Mutating a nanobody against bacterial ribonuclease VapC

The target was the bacterial ribonuclease VapC: MIVLLASTVLIDVLRARANRRAQLAELVEGGHTLATTALNIGEVYAGMRPGEEAKTEAFLSGLECYPITAAIARRAGSLKGKWAQKGRTLTLADMLVAATALEHDLTLMTDNRKDFPVAGLHLLP

The starting nanobody, numbered sequentially along its chain, was: QLQLVESGGGLVQAGGSMRLSCAASRNINKYIMGWHRQAPGKQRELVAKILVILPTYADSVKGRFTISRDNTKNTVYLQMNSLKVEDTAVYYCAARHQREREIYWGQGTQVTVSS

Structure prediction before any mutation:
Amino acid sequence: MIVLLASTVLIDVLRARANRRAQLAELVEGGHTLATTALNIGEVYAGMRPGEEAKTEAFLSGLECYPITAAIARRAGSLKGKWAQKGRTLTLADMLVAATALEHDLTLMTDNRKDFPVAGLHLLP
Amino acid sequence: QLQLVESGGGLVQAGGSMRLSCAASRNINKYIMGWHRQAPGKQRELVAKILVILPTYADSVKGRFTISRDNTKNTVYLQMNSLKVEDTAVYYCAARHQREREIYWGQGTQVTVSS
Repeated sequence: MIVLLASTVLIDVLRARANRRAQLAELVEGGHTLATTALNIGEVYAGMRPGEEAKTEAFLSGLECYPITAAIARRAGSLKGKWAQKGRTLTLADMLVAATALEHDLTLMTDNRKDFPVAGLHLLP
Repeated sequence: QLQLVESGGGLVQAGGSMRLSCAASRNINKYIMGWHRQAPGKQRELVAKILVILPTYADSVKGRFTISRDNTKNTVYLQMNSLKVEDTAVYYCAARHQREREIYWGQGTQVTVSS
């Protein structure tokens, strides 16, 4: 399967937190592909600490990267709007990641399952 | 075609250290890079592999060997410490793109650990 890594997972890998390096190494050994979106790359760079530049680029450049297309943006906007009508505000960033996973039939790895109440979305903790 | 060239092998006394290098002919960022070894009369076995910054080690070398990479040189390294006679083998560099099944191999470098 192709596993889409949310920003907090990427940061955990870069900072060796939450046993994420071991978890992802196991997935690769099992023949799975690691991916992220262009949005997640942007979020990681925005939060990058001084001195992390080289390792951040090395890690992210090894991942499959999905672009944020107009079709994905439309789907994300619709997901956010549906939940807003139910009184719940989900971020556009999360819905862009969710819409990317739906468009490409990806499994999303995230620490925050409750932020992704999206039908048909496959999640990993 | 991806070409891999190993270097750094040779003779070392038990307890010593050695560093192997594997230079790739092109960018290896999306490759699982690895080291395997084959002792006389034995099958080739995995020693270590790394996808970017995600290393995995065989149990027999954990804590003694470290795999690493230098993106600017398209090179992967194996730092071998606390060497034992049973580490004597031909060491092969390997590369596999994570979306493909084909493995590219180097020609190997001999590591001999004397007592």

Every structure and binding outcome described here was computed rather than measured.

The first mutant combined K30Q and L54I, and its predicted grip on the target neither tightened nor loosened appreciably. In CDR1, glutamine lay against target G62 as lysine had. In CDR2, isoleucine kept leucine's contact with target L24 but lost the one with R21. The starting design was retained.

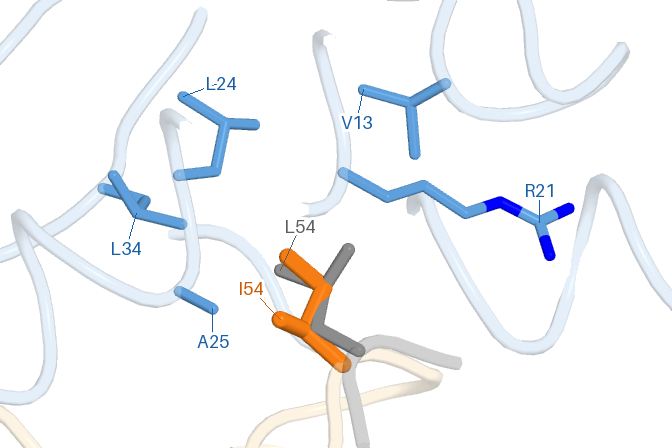
L54I near target R21 and L24, with the old side chain gray, the new one orange and target residues blue. Only one of the repeated predictions is pictured each time, with dashes for its possible hydrogen bonds; the text follows the consensus of the predictions, so the two can differ.

L51M with Q98W was a predicted regression from the starting design. Binder L51 had rested on target V28, and Q98 in CDR3 had hydrogen-bonded to the backbone of target L34 and G62. The mutant could not be placed reliably. Tryptophan cannot reproduce the hydrogen bonding of glutamine's amide, but either mutation could have been responsible.

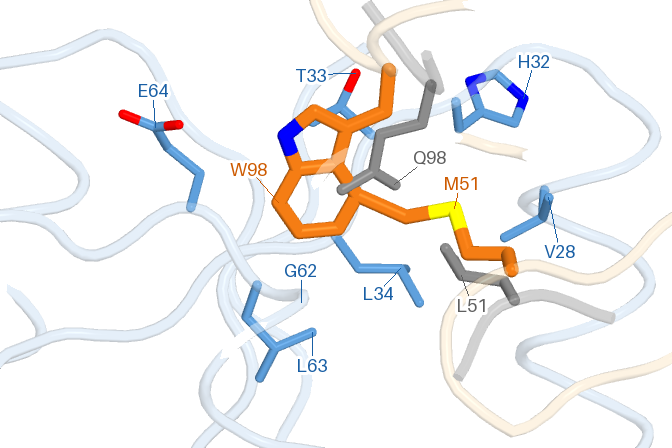
Q98W and L51M with target V28, L34 and G62.

In predicted binding, the I32V and I53F mutant was improved, and it became the best design so far. Binder position 32 still touched target V28. F53 kept isoleucine's contacts with target V13 and F59 and also reached R21, while binder T56 gained target A25. The larger ring plausibly filled this mostly hydrophobic patch better, although its effect was not separated from that of I32V.

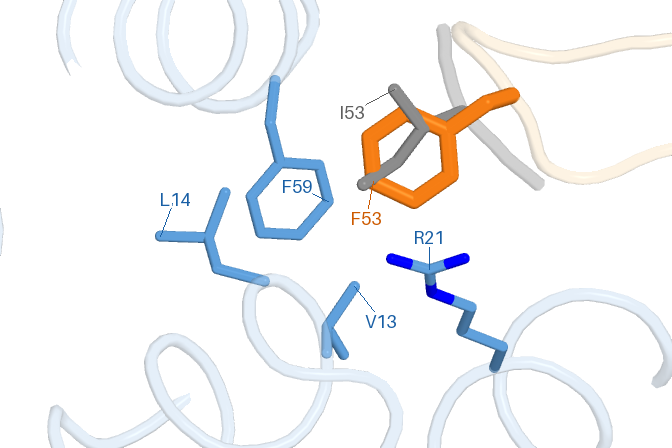
I53F among target V13, L14, R21 and F59.

Relative to the best design so far, V52A with P55A was predicted to favor complex formation strongly, and both were carried forward. A52 stayed against target F59 but no longer reached G62, and position 55 only grazed target A25 before and after. Binder K30 exchanged its contact with target G62 for a hydrogen bond to the S61 backbone, binder N29 touched S61 without its former hydrogen bond, and binder K49 lost its packing against target E29. A smaller side chain or the removal of proline may have let CDR2 settle differently, but the contacts alone did not explain so large a gain.

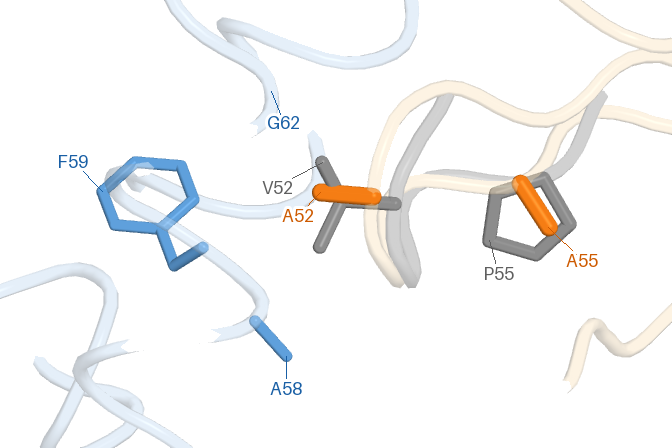
V52A and P55A with target A58, F59 and G62.

Adding A55T and T56S left the best design so far as the better predicted binder. Position 55 remained at the fringe of target A25. Binder T56 had lain against target A25 and E29, whereas serine only brushed E29. Serine lacks threonine's methyl group, so lost packing was a reasonable suspect, though A55T may have contributed.

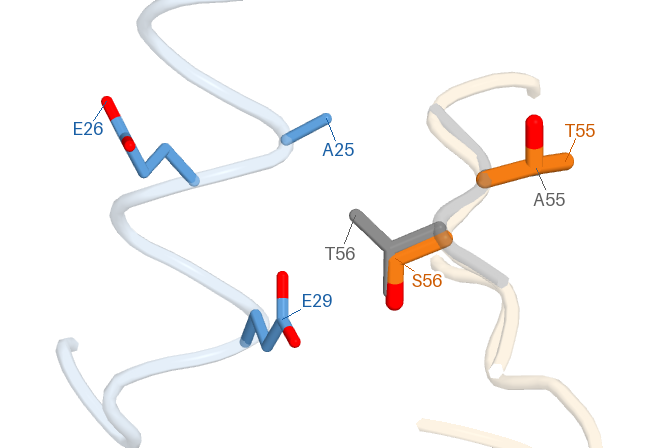
T56S and A55T beside target A25, E26 and E29.

Under R99A and E100G, predicted affinity went up, and this mutant became the best design so far. Alanine still touched target E64 but gave up arginine's salt bridge to it. Position 100 had no stable target contact in either form, and binder K30 returned from the target S61 backbone to G62. Exposed salt bridges often contribute little, because forming them means shedding water and immobilizing long side chains, which may be why this one was dispensable.

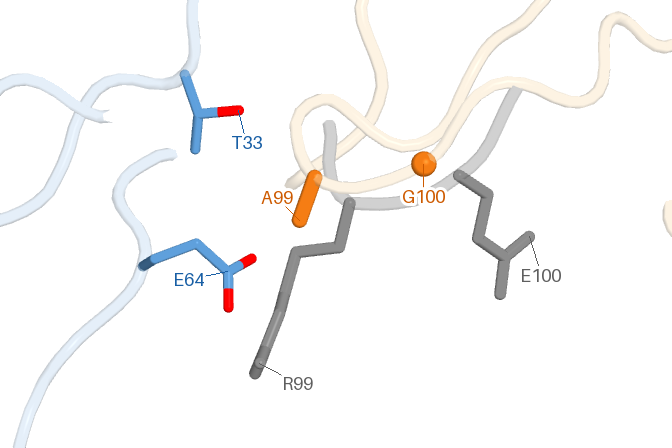
R99A and E100G with target T33 and E64.

The modelled grip of the H97Y and Q98W mutant loosened greatly. Binder H97 had only skimmed target E64, but Q98 had lain against target T33, hydrogen-bonded to it through its own backbone, and bonded to the backbone of target L34 and G62. No dependable arrangement of the complex emerged. Both mutants containing Q98W had now behaved this way, which cast suspicion on tryptophan without isolating it.

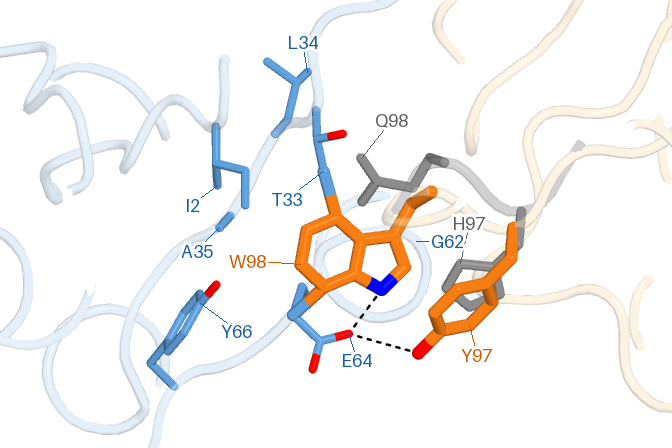
Q98W and H97Y near target T33, L34, G62 and E64.

L51I with L54I was a large predicted regression from the best design so far. Position 51 kept target V28 but lost L34, and position 54 kept target R21 but lost L24 and A25. Binder V32 and T56 also lost their packing, and a new salt bridge from binder K30 to target E64 did not compensate. Isoleucine branches closer to the backbone than leucine, so shape probably mattered here. The earlier tolerance of L54I, in a different background, pointed toward L51I or the combination.

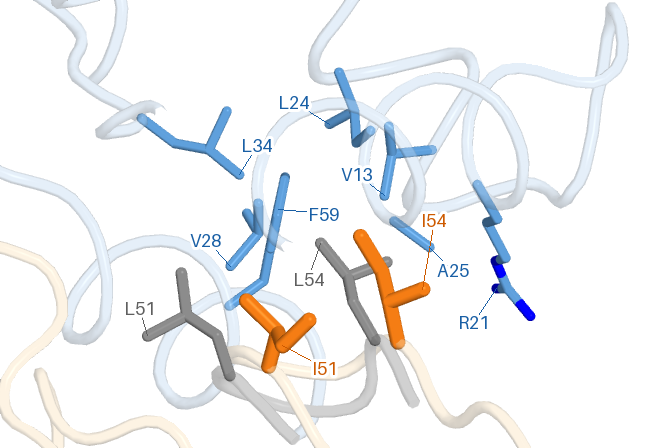
L54I and L51I with target R21, L24, A25, V28 and L34.

In predicted binding, the K30Y and T56L mutant was severely impaired. Binder K30 had touched target G62, and T56 had fitted against target A25 and E29. Bulkier replacements may have crowded these sites, but the mutant's placement was too uncertain to show what either did.

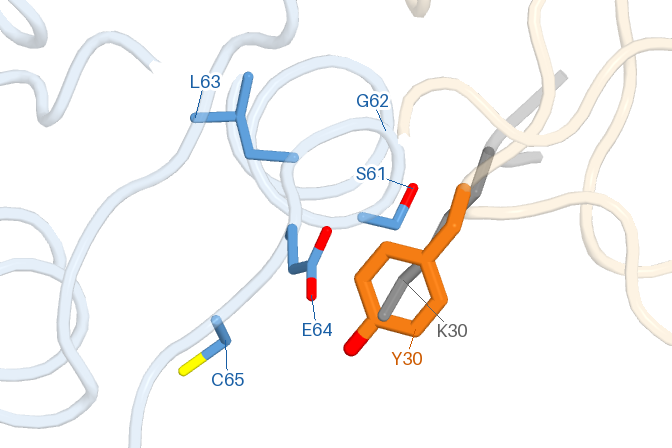
K30Y near target S61, G62 and E64.

Relative to the best design so far, A99L with G100E seemed to leave predicted complex formation unaffected, and the pair was not adopted. Leucine touched target E64 as alanine had, and the restored binder E100 found no lasting partner. Since glutamate could return without evident cost, the earlier gain probably owed more to removing R99 than to introducing G100.

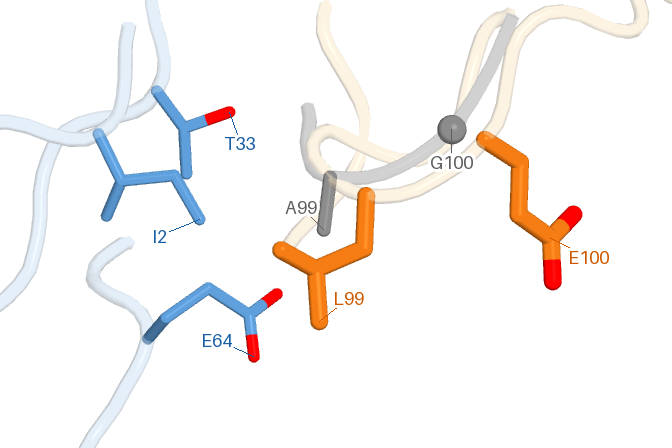
A99L and G100E with target I2, T33 and E64.

With N29Y and T56N in place, the mutant was predicted to be outperformed by the best design so far. Tyrosine still met target S61, and N56 still met target A25 and E29. These unchanged partners did not explain the decline.

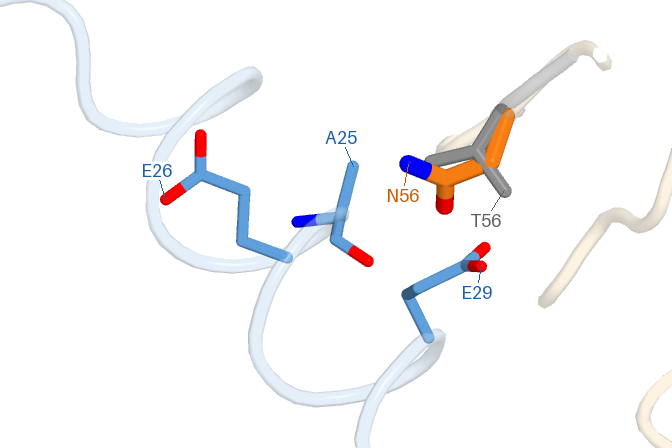
T56N beside target A25, E26 and E29.

Under K30N and A99L, computed affinity went down. N30 kept the contact with target G62 and added a hydrogen bond to target E64, which binder position 99 continued to touch. Because A99L had been tolerated in another pairing, K30N was the likelier cause. An added hydrogen bond need not be a net gain, since both partners give up bonds to water.

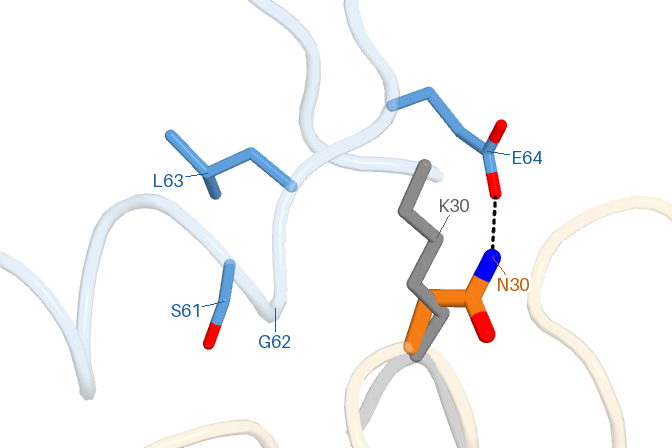
K30N near target S61, G62 and E64.

The predicted grip of the L54M and R96Q mutant loosened sharply. Methionine retained target L24 and A25 but traded R21 for F59, and glutamine lost arginine's glancing contacts with target V28 and G31. Binder F53 also lost target L14, although binder N29, K49 and Q98 gained interactions with target S61, E29 and L34, respectively. Methionine may have disturbed the neighboring ring, but the loss of charge at position 96 could also have mattered.

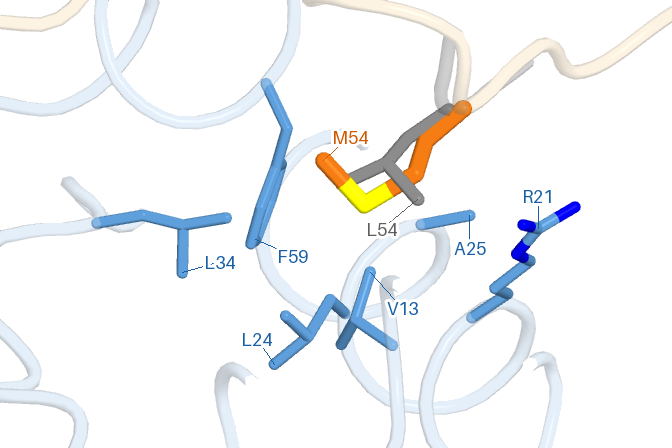
L54M among target R21, L24, A25 and F59.

N29S with L51G was a large computed step back from the best design so far. Binder N29 had rested on target S61, and L51 on target V28 and L34. The mutant had no trustworthy binding position. Glycine removes the hydrophobic side chain and frees the backbone, either of which could have unsettled CDR2, though N29S could not be cleared.

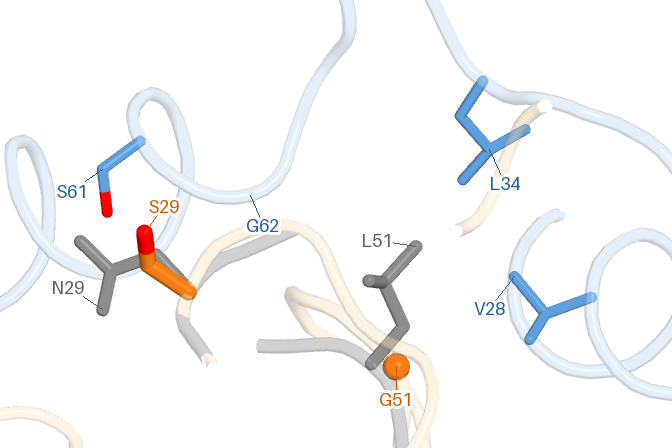
L51G and N29S laid onto the earlier design's pose, with target V28, L34, S61 and G62.

As for binding, the F53E and T56F mutant was predicted to be impaired. Binder F53 had nestled among target V13, L14, R21, K55 and F59, whereas glutamate only brushed A58. F56 kept target E29 and exchanged A25 for E26. Binder K49 gained a salt bridge to target E29 and binder N29 a hydrogen bond to target S61, while binder A99 lost target E64. Burying a charge is costly, which probably kept glutamate out of the ring's former site.

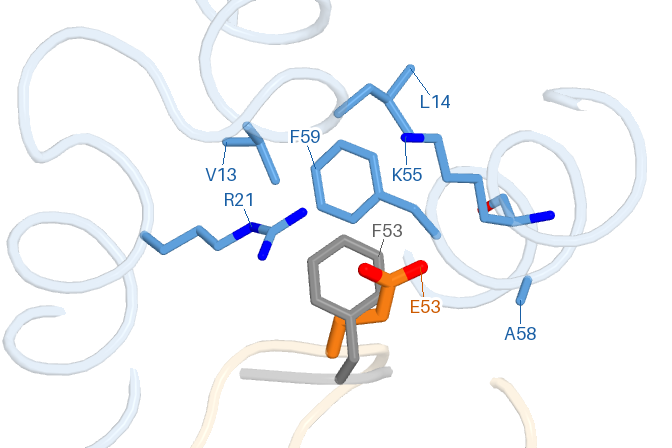
F53E with target V13, L14, R21, K55, A58 and F59.

Relative to the best design so far, N29D with L54N was predicted to disfavor complex formation strongly. The complex was too uncertain for new contacts to be read. Aspartate put a charge where binder N29 had met target S61, and asparagine put a polar amide where L54 had met target R21, L24 and A25. Lost hydrophobic packing was a plausible explanation, though it was not tested alone.

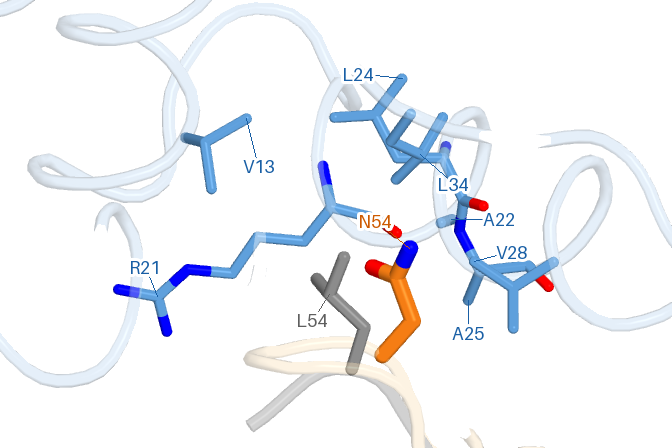
L54N laid onto the earlier design's pose, near target R21, L24 and A25.

Introducing A52V and F53L left the best design so far as the better predicted binder. Valine touched target F59 as alanine had. L53 also kept target F59 but lost the ring's contacts with V13, L14, R21 and K55, and new interactions of binder N29 and K30 with target S61 did not make up the difference. Hydrophobicity alone seemed insufficient at position 53, although A52V also undid part of an earlier favorable pair.

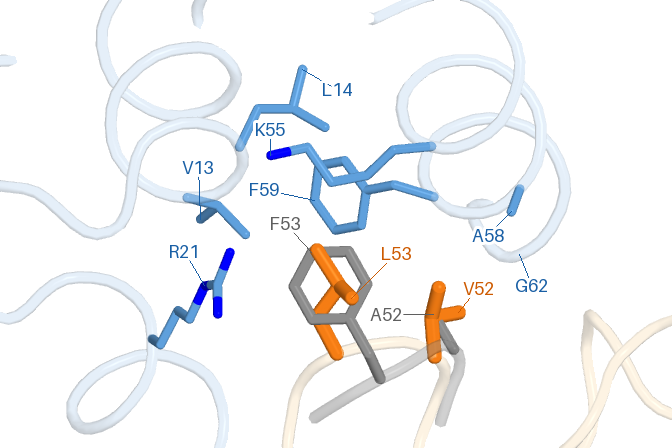
F53L and A52V with target V13, L14, R21, K55 and F59.

The best design overall carried I32V, V52A, I53F, P55A, R99A and E100G. Its interface was modelled with confidence, and it was predicted to bind far better than the starting nanobody. Its sequence was: QLQLVESGGGLVQAGGSMRLSCAASRNINKYVMGWHRQAPGKQRELVAKILAFLATYADSVKGRFTISRDNTKNTVYLQMNSLKVEDTAVYYCAARHQAGREIYWGQGTQVTVSS

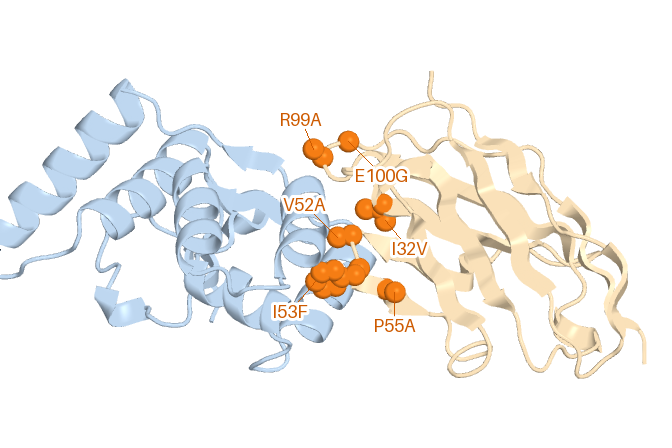
The whole final complex, with the target pale blue, the binder pale orange and side chains that differ from the start as orange spheres.

The predictions favored a binder whose CDR2 fitted closely against the target's largely hydrophobic helical surface. That meant an aromatic F53 among target V13, L14, R21, K55 and F59, a leucine at 51 against target V28 and L34, and a leucine at 54 against target R21, L24 and A25. Around these, they favored small alanines at binder positions 52 and 55, valine at 32 against target V28, and threonine at 56 against target A25 and E29. In CDR3, they favored Q98 for hydrogen bonds to the target backbone, with alanine or leucine rather than arginine at 99. Binder N29 and K30 lay against target S61 and G62, and binder K49 hydrogen-bonded to the backbone of target E29.

Because mutations came in pairs, these preferences for single positions remained inferences. The predictions argued against polar or charged residues at binder positions 53 and 54, a reshaped or missing side chain at 51, tryptophan at 98, and giving up close hydrophobic packing for an extra salt bridge or hydrogen bond.